The target is the TonB-dependent receptor plug domain-containing protein from Terrimonas ferruginea.

Target sequence: MKRALLIVMACGLFMAAEAQKQERALTRNEELNRAYCRGLFASADGTFFDMMDPKVSAGSQGFMNILDFLEGRVPNLTLRKGEDFLRVPYIRGNRASIFLNEIPINPGMLTGIPITDVAMIKVIRGPFAGGAGSATGGAVAIYTINSDSEE

Starting minibinder sequence: MLFVFLYNKKGEEPFGIFFYTDKKNNFYDEKGRQLTLEEVFEKAKEFMEKYLKDKDTTLRITVNRLSPEFREKVKRELYKIFKEVKEKLSQ

Computed backbone of the complex, before any changes:
Amino acid sequence: MKRALLIVMACGLFMAAEAQKQERALTRNEELNRAYCRGLFASADGTFFDMMDPKVSAGSQGFMNILDFLEGRVPNLTLRKGEDFLRVPYIRGNRASIFLNEIPINPGMLTGIPITDVAMIKVIRGPFAGGAGSATGGAVAIYTINSDSEE
Amino acid sequence: MLFVFLYNKKGEEPFGIFFYTDKKNNFYDEKGRQLTLEEVFEKAKEFMEKYLKDKDTTLRITVNRLSPEFREKVKRELYKIFKEVKEKLSQ
């Protein structure tokens, strides 16, 4: 009786701690999504990289290219050489689109984006309505620090 | 950085030119050579003259690491250049 009650109480405390961790992570993703993403980018599910977090940004210091940083950190994301020898992101074997502040860009334009200018990355897996029709692997959405984007 | 994009057709990748920037309001080319503001606008104009195709083309600018007031000045001038180049092609 007493040991069974203590086991139930300990399990309850463990489950409460895990729920609080999950709630904290969801809140951060919601904050990032609200701060950076709009329209289709906001409504799509994705993996968030908070490049303003010192722990994340410290891990990026050895990479020149955002895609190289992501390759080791996004499951099923690989880089392949295209016709122009530029590395092109693929997710689960399908080409992914690349966006800078929600403007579509080609892989060649990544050289103009220092990783230290990147505030947040959202990786969207699977077909994305905002992407090119041939890029069914998803999207790599890159957001810059203290940027203005305007049409 | 400063990116200047011409978006000619829905669903296609834009044409783009970029410059590195810093917090002291300086510009650099992709090789790290410092550019004057006049050189930046001249290169942006040449880029627009080369790639602007029709009256439905839109300009998109993304910029950081410049002071906020200076960002607005740069964007206004780029938009002015874009409108001038676009008007010539529509004649």

All structures and binding outcomes here come from computational prediction, not from measurement.

Problem: If the edit Y7M were made in the binder, would binding to the target suffer?

Solution: No, predicted binding actually improves. Y7, on the binder's first strand, rests against target P104, while M7 lies against target I103. Binder E13 also gains a hydrogen bond to target N106. Flexible, nonpolar methionine may fit this hydrophobic loop better than a rigid aromatic ring. Y7M is carried forward in the parent sequence, the best design so far.

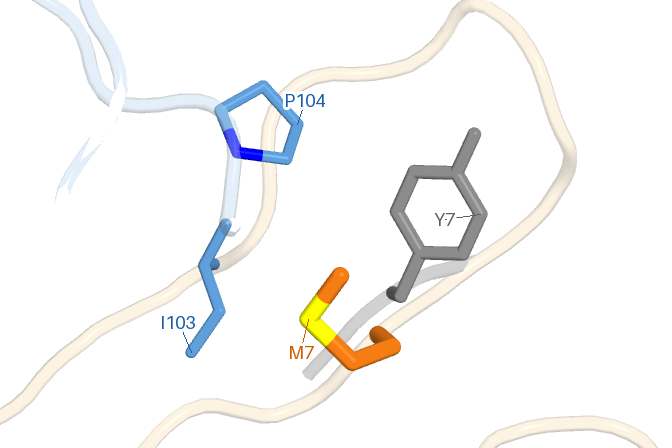
Y7M beside target I103 and P104, with the old side chain in gray, the new one in orange and target residues in blue. Only one of the repeated predictions is pictured each time, with dashes for its possible hydrogen bonds; the text follows the consensus of the predictions, so the two can differ.

Problem: Does the R71Y variant bind the target less or more avidly than the parent sequence?

Solution: Far less avidly, the prediction says. R71, on the binder's second helix, hydrogen-bonds to the backbone of target N146 and forms a salt bridge with target D148. The variant has no reliable placement on the target, probably because uncharged tyrosine cannot replace that charge pairing. R71 stays.

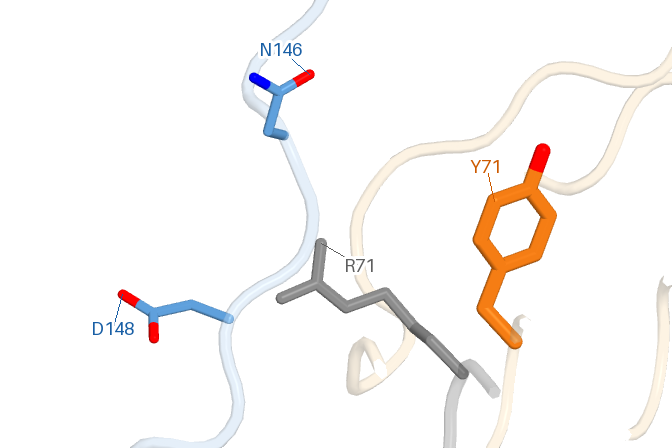
R71Y with target N146 and D148.

Problem: Does V63Q sacrifice binding strength?

Solution: Yes, predicted strength falls. V63, on the binder's fourth strand, pairs backbone to backbone with target D148. Glutamine keeps this bond and adds another to D148, but elsewhere binder M1 loses target D117 and T144, and binder R65 loses its hydrogen bond to target T116. Valine favors strands, so replacing it may shift the binder at a cost the new contacts cannot repay. The edit is dropped.

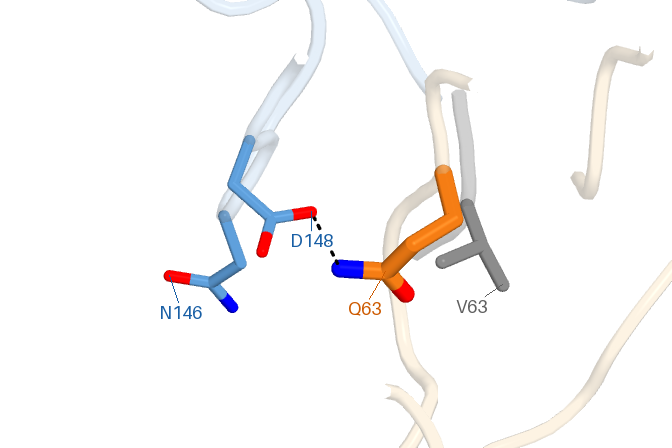
V63Q with target N146 and D148.

Problem: Is the F18Y variant worth pursuing for binding?

Solution: Not for binding, which is predicted to stay about the same. F18, on the binder's second strand, sits against target G112, whereas Y18 only grazes G112 and M109. The added hydroxyl finds no steady partner, and small packing changes at binder M1 and F5 seem to balance out. The parent sequence keeps F18.

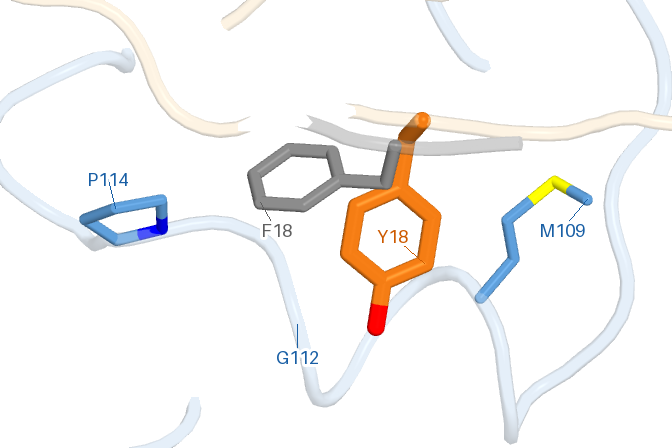
F18Y with target M109, G112 and P114.

Problem: Do P14L and K75H together make this binder stickier to the target?

Solution: No, it is predicted to be much less sticky. Binder P14, in a loop, nestles against target P104, and K75, on the second helix, forms a salt bridge with target D148. With both changed, the docking becomes uncertain. Leucine may loosen the loop, and histidine is shorter than lysine and mostly uncharged, so either could be responsible. Neither is kept.

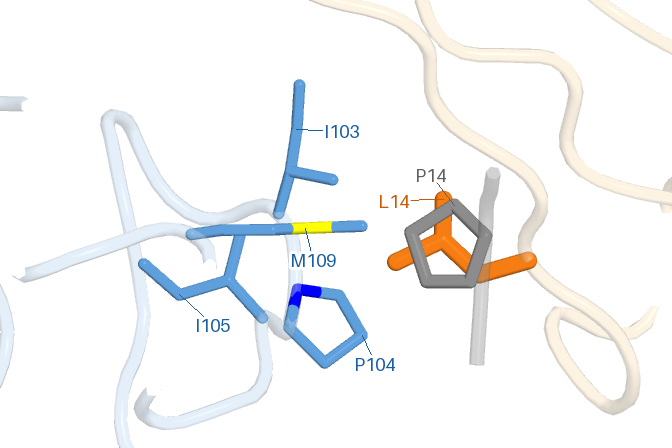
P14L with target I103, P104, I105 and M109.

Problem: If L59K were made, would binding suffer?

Solution: Yes, predicted binding suffers severely. L59, on the binder's fourth strand, only brushes target E150 and E151, yet the lysine variant finds no dependable binding position. The contacts do not explain this. Lysine might seem suited to those acidic neighbors, but leucine may be needed in the binder's own core. L59 stays.

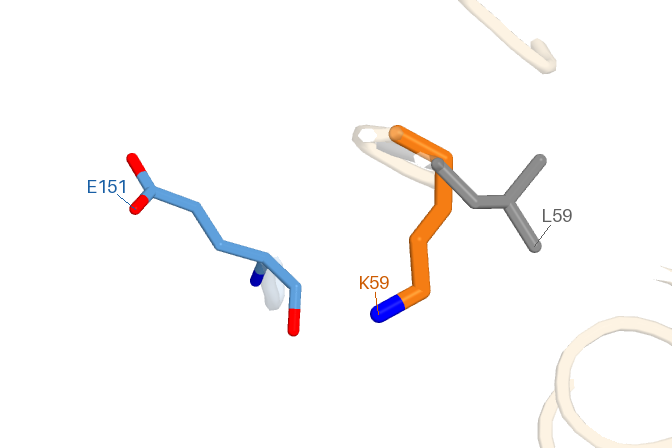
L59K with target E151.

Problem: Would a variant with R60L and E72W bind less or more avidly than the parent sequence?

Solution: More avidly, by prediction. On the binder's fourth strand, L60 lies against target I103 and E151, as R60 did. On the second helix, E72 sat close to the like charge of target D148, while W72 makes no lasting target contact. Binder F5 also gains packing against target M109, and M7 moves from target I103 to P104. Relief of charge repulsion is a plausible reason for the gain, though this step cannot separate the edits. Both enter the parent sequence.

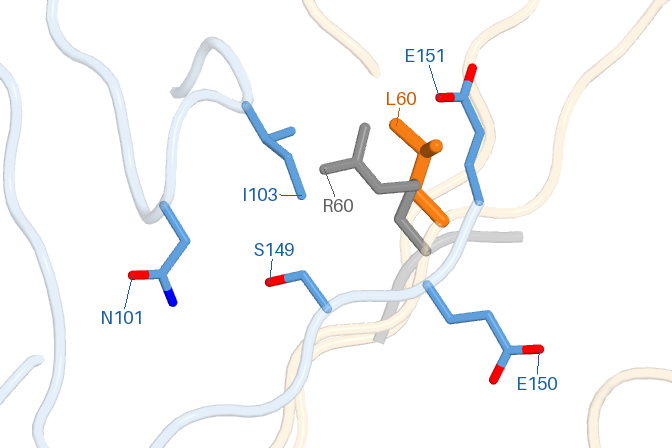
R60L with target N101, I103, S149, E150 and E151.

Problem: Does Y79R sacrifice binding strength?

Solution: Yes, a great deal of predicted strength is lost. Y79, on the binder's second helix, leans on target E150 and hydrogen-bonds to the backbone of target E151. Arginine offers a complementary charge, yet no convincing complex emerges. The ring's shape and packing may matter more here than charge. Y79 stays.

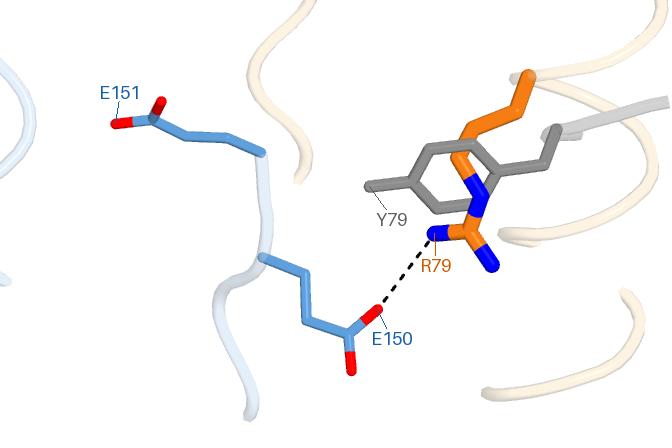
Y79R with target E150 and E151.

Problem: Is the variant with V63F and K83R worth pursuing for binding?

Solution: No, it is predicted to bind far worse. Binder V63 supplies the backbone pairing with target D148, while K83, on the second helix, has no regular target partner. The variant's placement is unreliable. A bulky ring may distort the strand, which would fit the earlier setback with glutamine, but K83R cannot be excluded. Both are dropped.

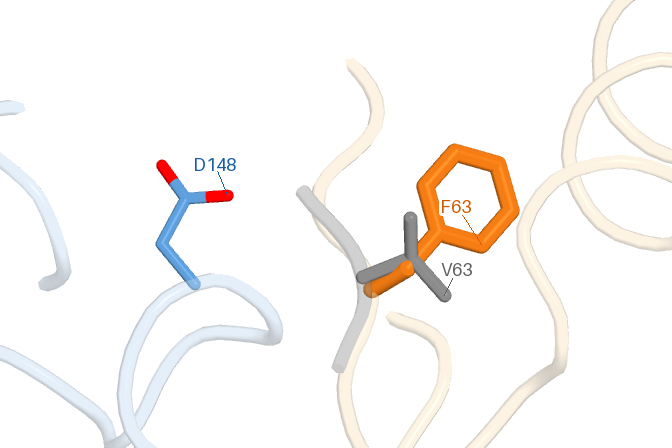
V63F with target D148.

Problem: Do E13D and L60P make this binder stickier?

Solution: No, far less sticky in the prediction. The binder's loop residue E13 touches target I105 and hydrogen-bonds to N106, and L60 rests on target I103 and E151. The variant fails to dock convincingly. Aspartate has less reach than glutamate, and proline lacks the backbone NH used in strand pairing, so either could do harm. The parent sequence is unchanged.

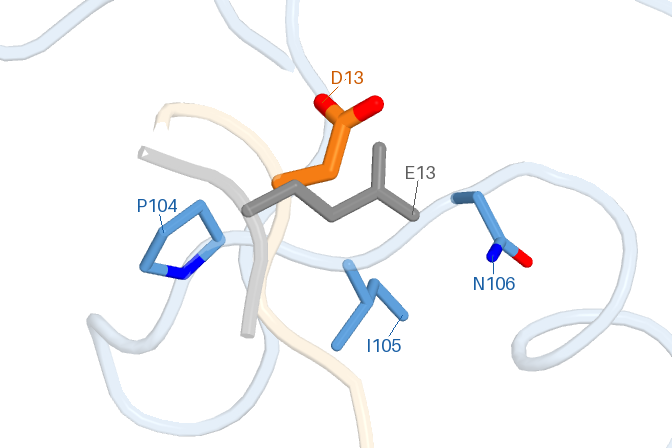
E13D, laid onto the parent's pose, with target P104, I105 and N106.

Problem: If M1I and E13G were made, would binding suffer?

Solution: Yes, the modelled loss is large. M1 begins the binder's first strand and lies against target I113, while binder E13 reaches target I105 and N106. No trustworthy arrangement remains after the edits. Branched isoleucine may fit poorly, and glycine removes the side chain that bonds to N106. Their effects cannot be separated, and neither is kept.

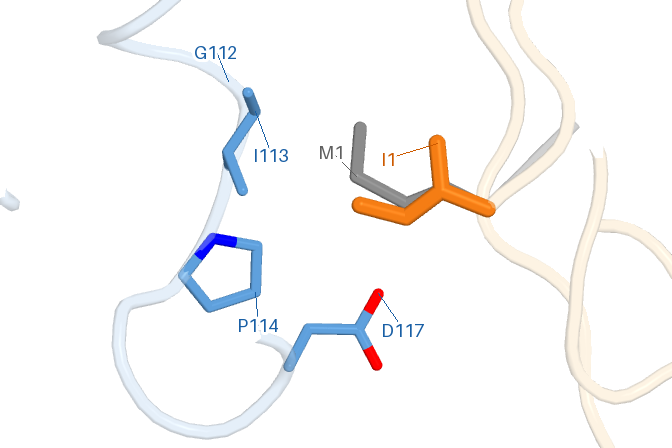
M1I with target G112, I113, P114 and D117.

Problem: Does the F5A variant bind less or more avidly than the parent sequence?

Solution: Much less avidly, as computed. F5, on the binder's first strand, fills a hydrophobic patch formed by target I103, I105 and M109. With alanine, the binder has no well-defined place on the target. A lone methyl group probably leaves too much of the patch uncovered. F5 stays.

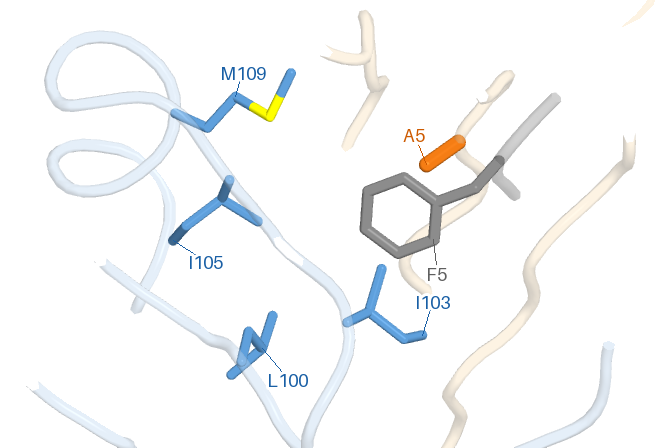
F5A with target L100, I103, I105 and M109.

Problem: Do M7S and R71E sacrifice binding strength?

Solution: Yes, predicted strength drops sharply. Binder M7 contacts target P104, and binder R71 holds target N146 and D148. The variant's binding position is uncertain. Serine gives up nonpolar surface, and glutamate would put a negative charge beside D148. Losing R71 was already costly in R71Y, so it may be enough to explain this result. Both edits are discarded.

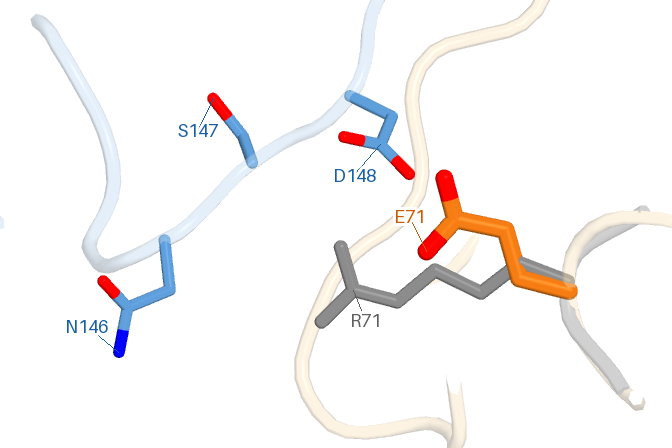
R71E, laid onto the parent's pose, with target N146, S147 and D148.

Problem: Is the variant with T62F and V63K worth pursuing for binding?

Solution: No, its predicted binding is far worse. Binder T62 hydrogen-bonds to target N101, S149 and the backbone of D148, next to the backbone pairing made by V63. The variant yields no credible complex. Phenylalanine lacks threonine's hydroxyl, and lysine may unsettle the strand, so the cause could lie with either. Neither is carried forward.

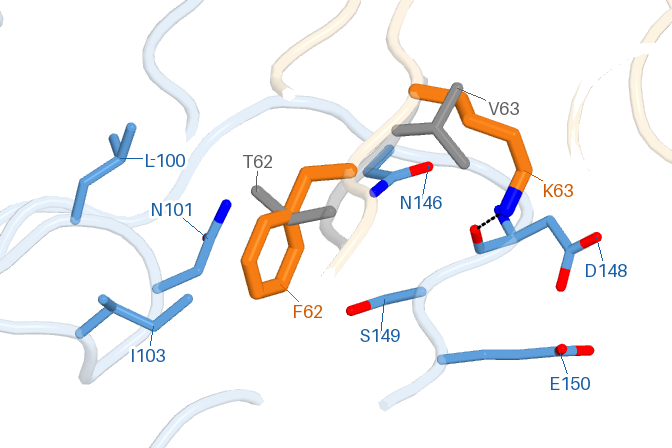
T62F and V63K with target L100, N101, I103, N146, D148, S149 and E150.

Problem: Does F5H make this binder stickier?

Solution: No, it is expected to be far less sticky. Histidine keeps a ring where binder F5 meets target I103, I105 and M109, but the docking is again unreliable. Its ring is smaller and more polar. Together with F5A, this suggests that the patch needs both bulk and hydrophobicity. F5 stays.

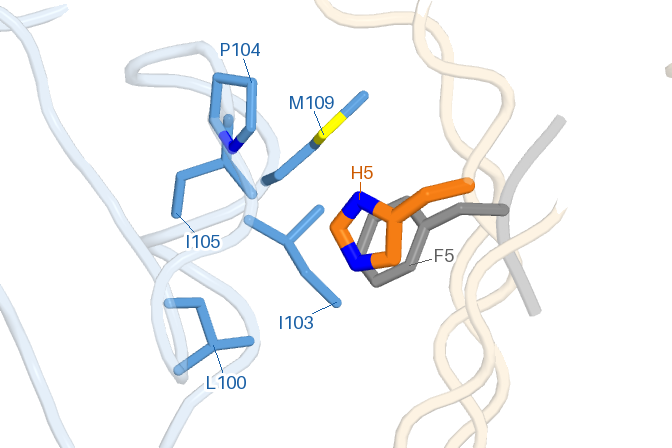
F5H with target L100, I103, P104, I105 and M109.

Problem: If E12F and R65Y were made, would binding suffer?

Solution: Yes, predicted binding suffers greatly. Both sit in binder loops, where E12 hardly reaches target P104 and R65 forms a salt bridge with target D117. The variant cannot be placed with confidence. Losing the salt bridge is the more obvious explanation, though the new phenylalanine may contribute. Both edits are dropped.

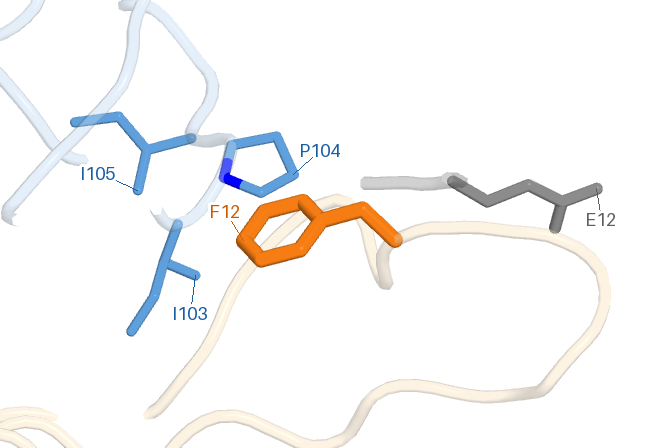
E12F, laid onto the parent's pose, with target I103, P104 and I105.

Problem: Would a variant with P14V and R65V bind less or more avidly than the parent sequence?

Solution: Far less avidly, according to the prediction. The edits replace the binder proline that rests on target P104 and the arginine that pairs with target D117, and no dependable complex results. Valine offers neither proline's backbone restraint nor arginine's charge. Both positions have now been changed in other poorly faring pairs, but neither alone. The parent sequence stands.

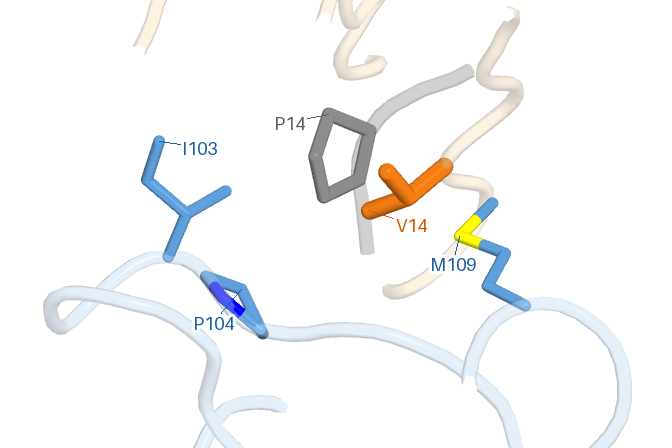
P14V with target I103, P104 and M109.

Problem: Do F18L and L60R sacrifice binding strength?

Solution: No, predicted strength improves. Binder F18 has only slight contact with target G112 in this parent, whereas L18 settles against it. The restored R60 still lies on target I103 and forms a salt bridge with E151, which leucine cannot. Binder M1 and F5 gain packing against target L100, although I61 loses its backbone bond to target E150. Closer packing and charge pairing may both help, but neither edit is isolated. Both are kept.

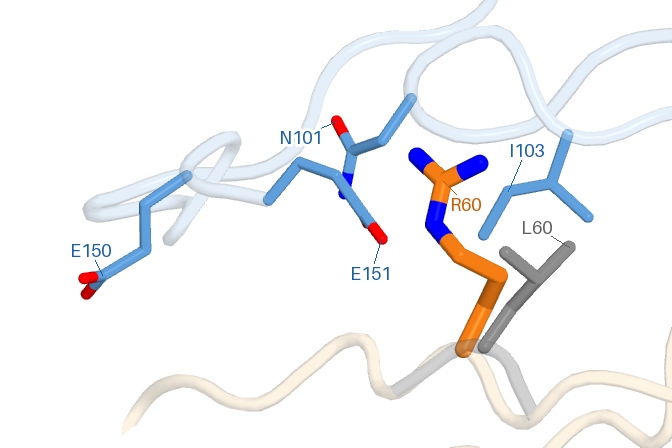
L60R with target N101, I103, E150 and E151.

That step gives the best design overall. It differs from the start by Y7M, F18L and E72W, is predicted to bind far better, and has a confidently modelled interface.

Final sequence: MLFVFLMNKKGEEPFGILFYTDKKNNFYDEKGRQLTLEEVFEKAKEFMEKYLKDKDTTLRITVNRLSPEFRWKVKRELYKIFKEVKEKLSQ

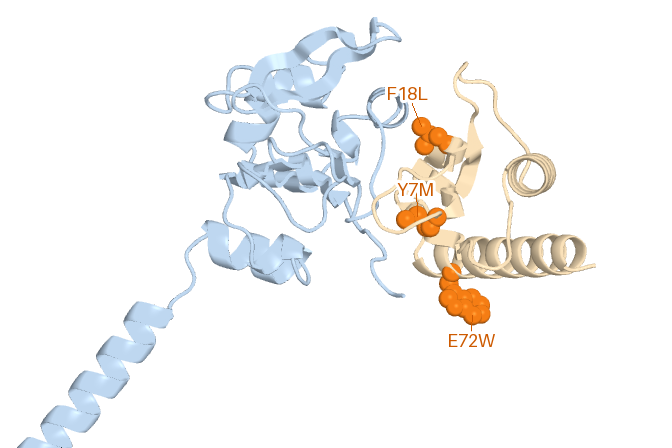
The whole final complex, with the target in pale blue, the binder in pale orange and the side chains that differ from the start as orange spheres.

For this target, the predictions favor a binder with a nonpolar strand face beside a positively charged region. Binder M1, F3, F5 and M7 cover target L100, I103, P104, I105, M109 and I113. Position 5 needs a large hydrophobic side chain, and position 7 does better with methionine than tyrosine. Binder P14 and L18 extend this packing to target P104 and G112, while E13, Y20, T62 and N64 hydrogen-bond to target N106, G112, N101 and I145, respectively.

The target's acidic residues appear to want long, positive partners: binder R65 for D117, R71 for D148, K75 for D148 and E150, and R60 for E151. The evidence is most direct for R71, and leucine is also tolerated at position 60. The predictions favor keeping negative charge, such as the original binder E72, away from target D148, but they do not reward positive charge everywhere: L59 and Y79 are best left alone. They also argue against a small or polar side chain at position 5, and against disturbing V63 in the strand that runs along the target's tail.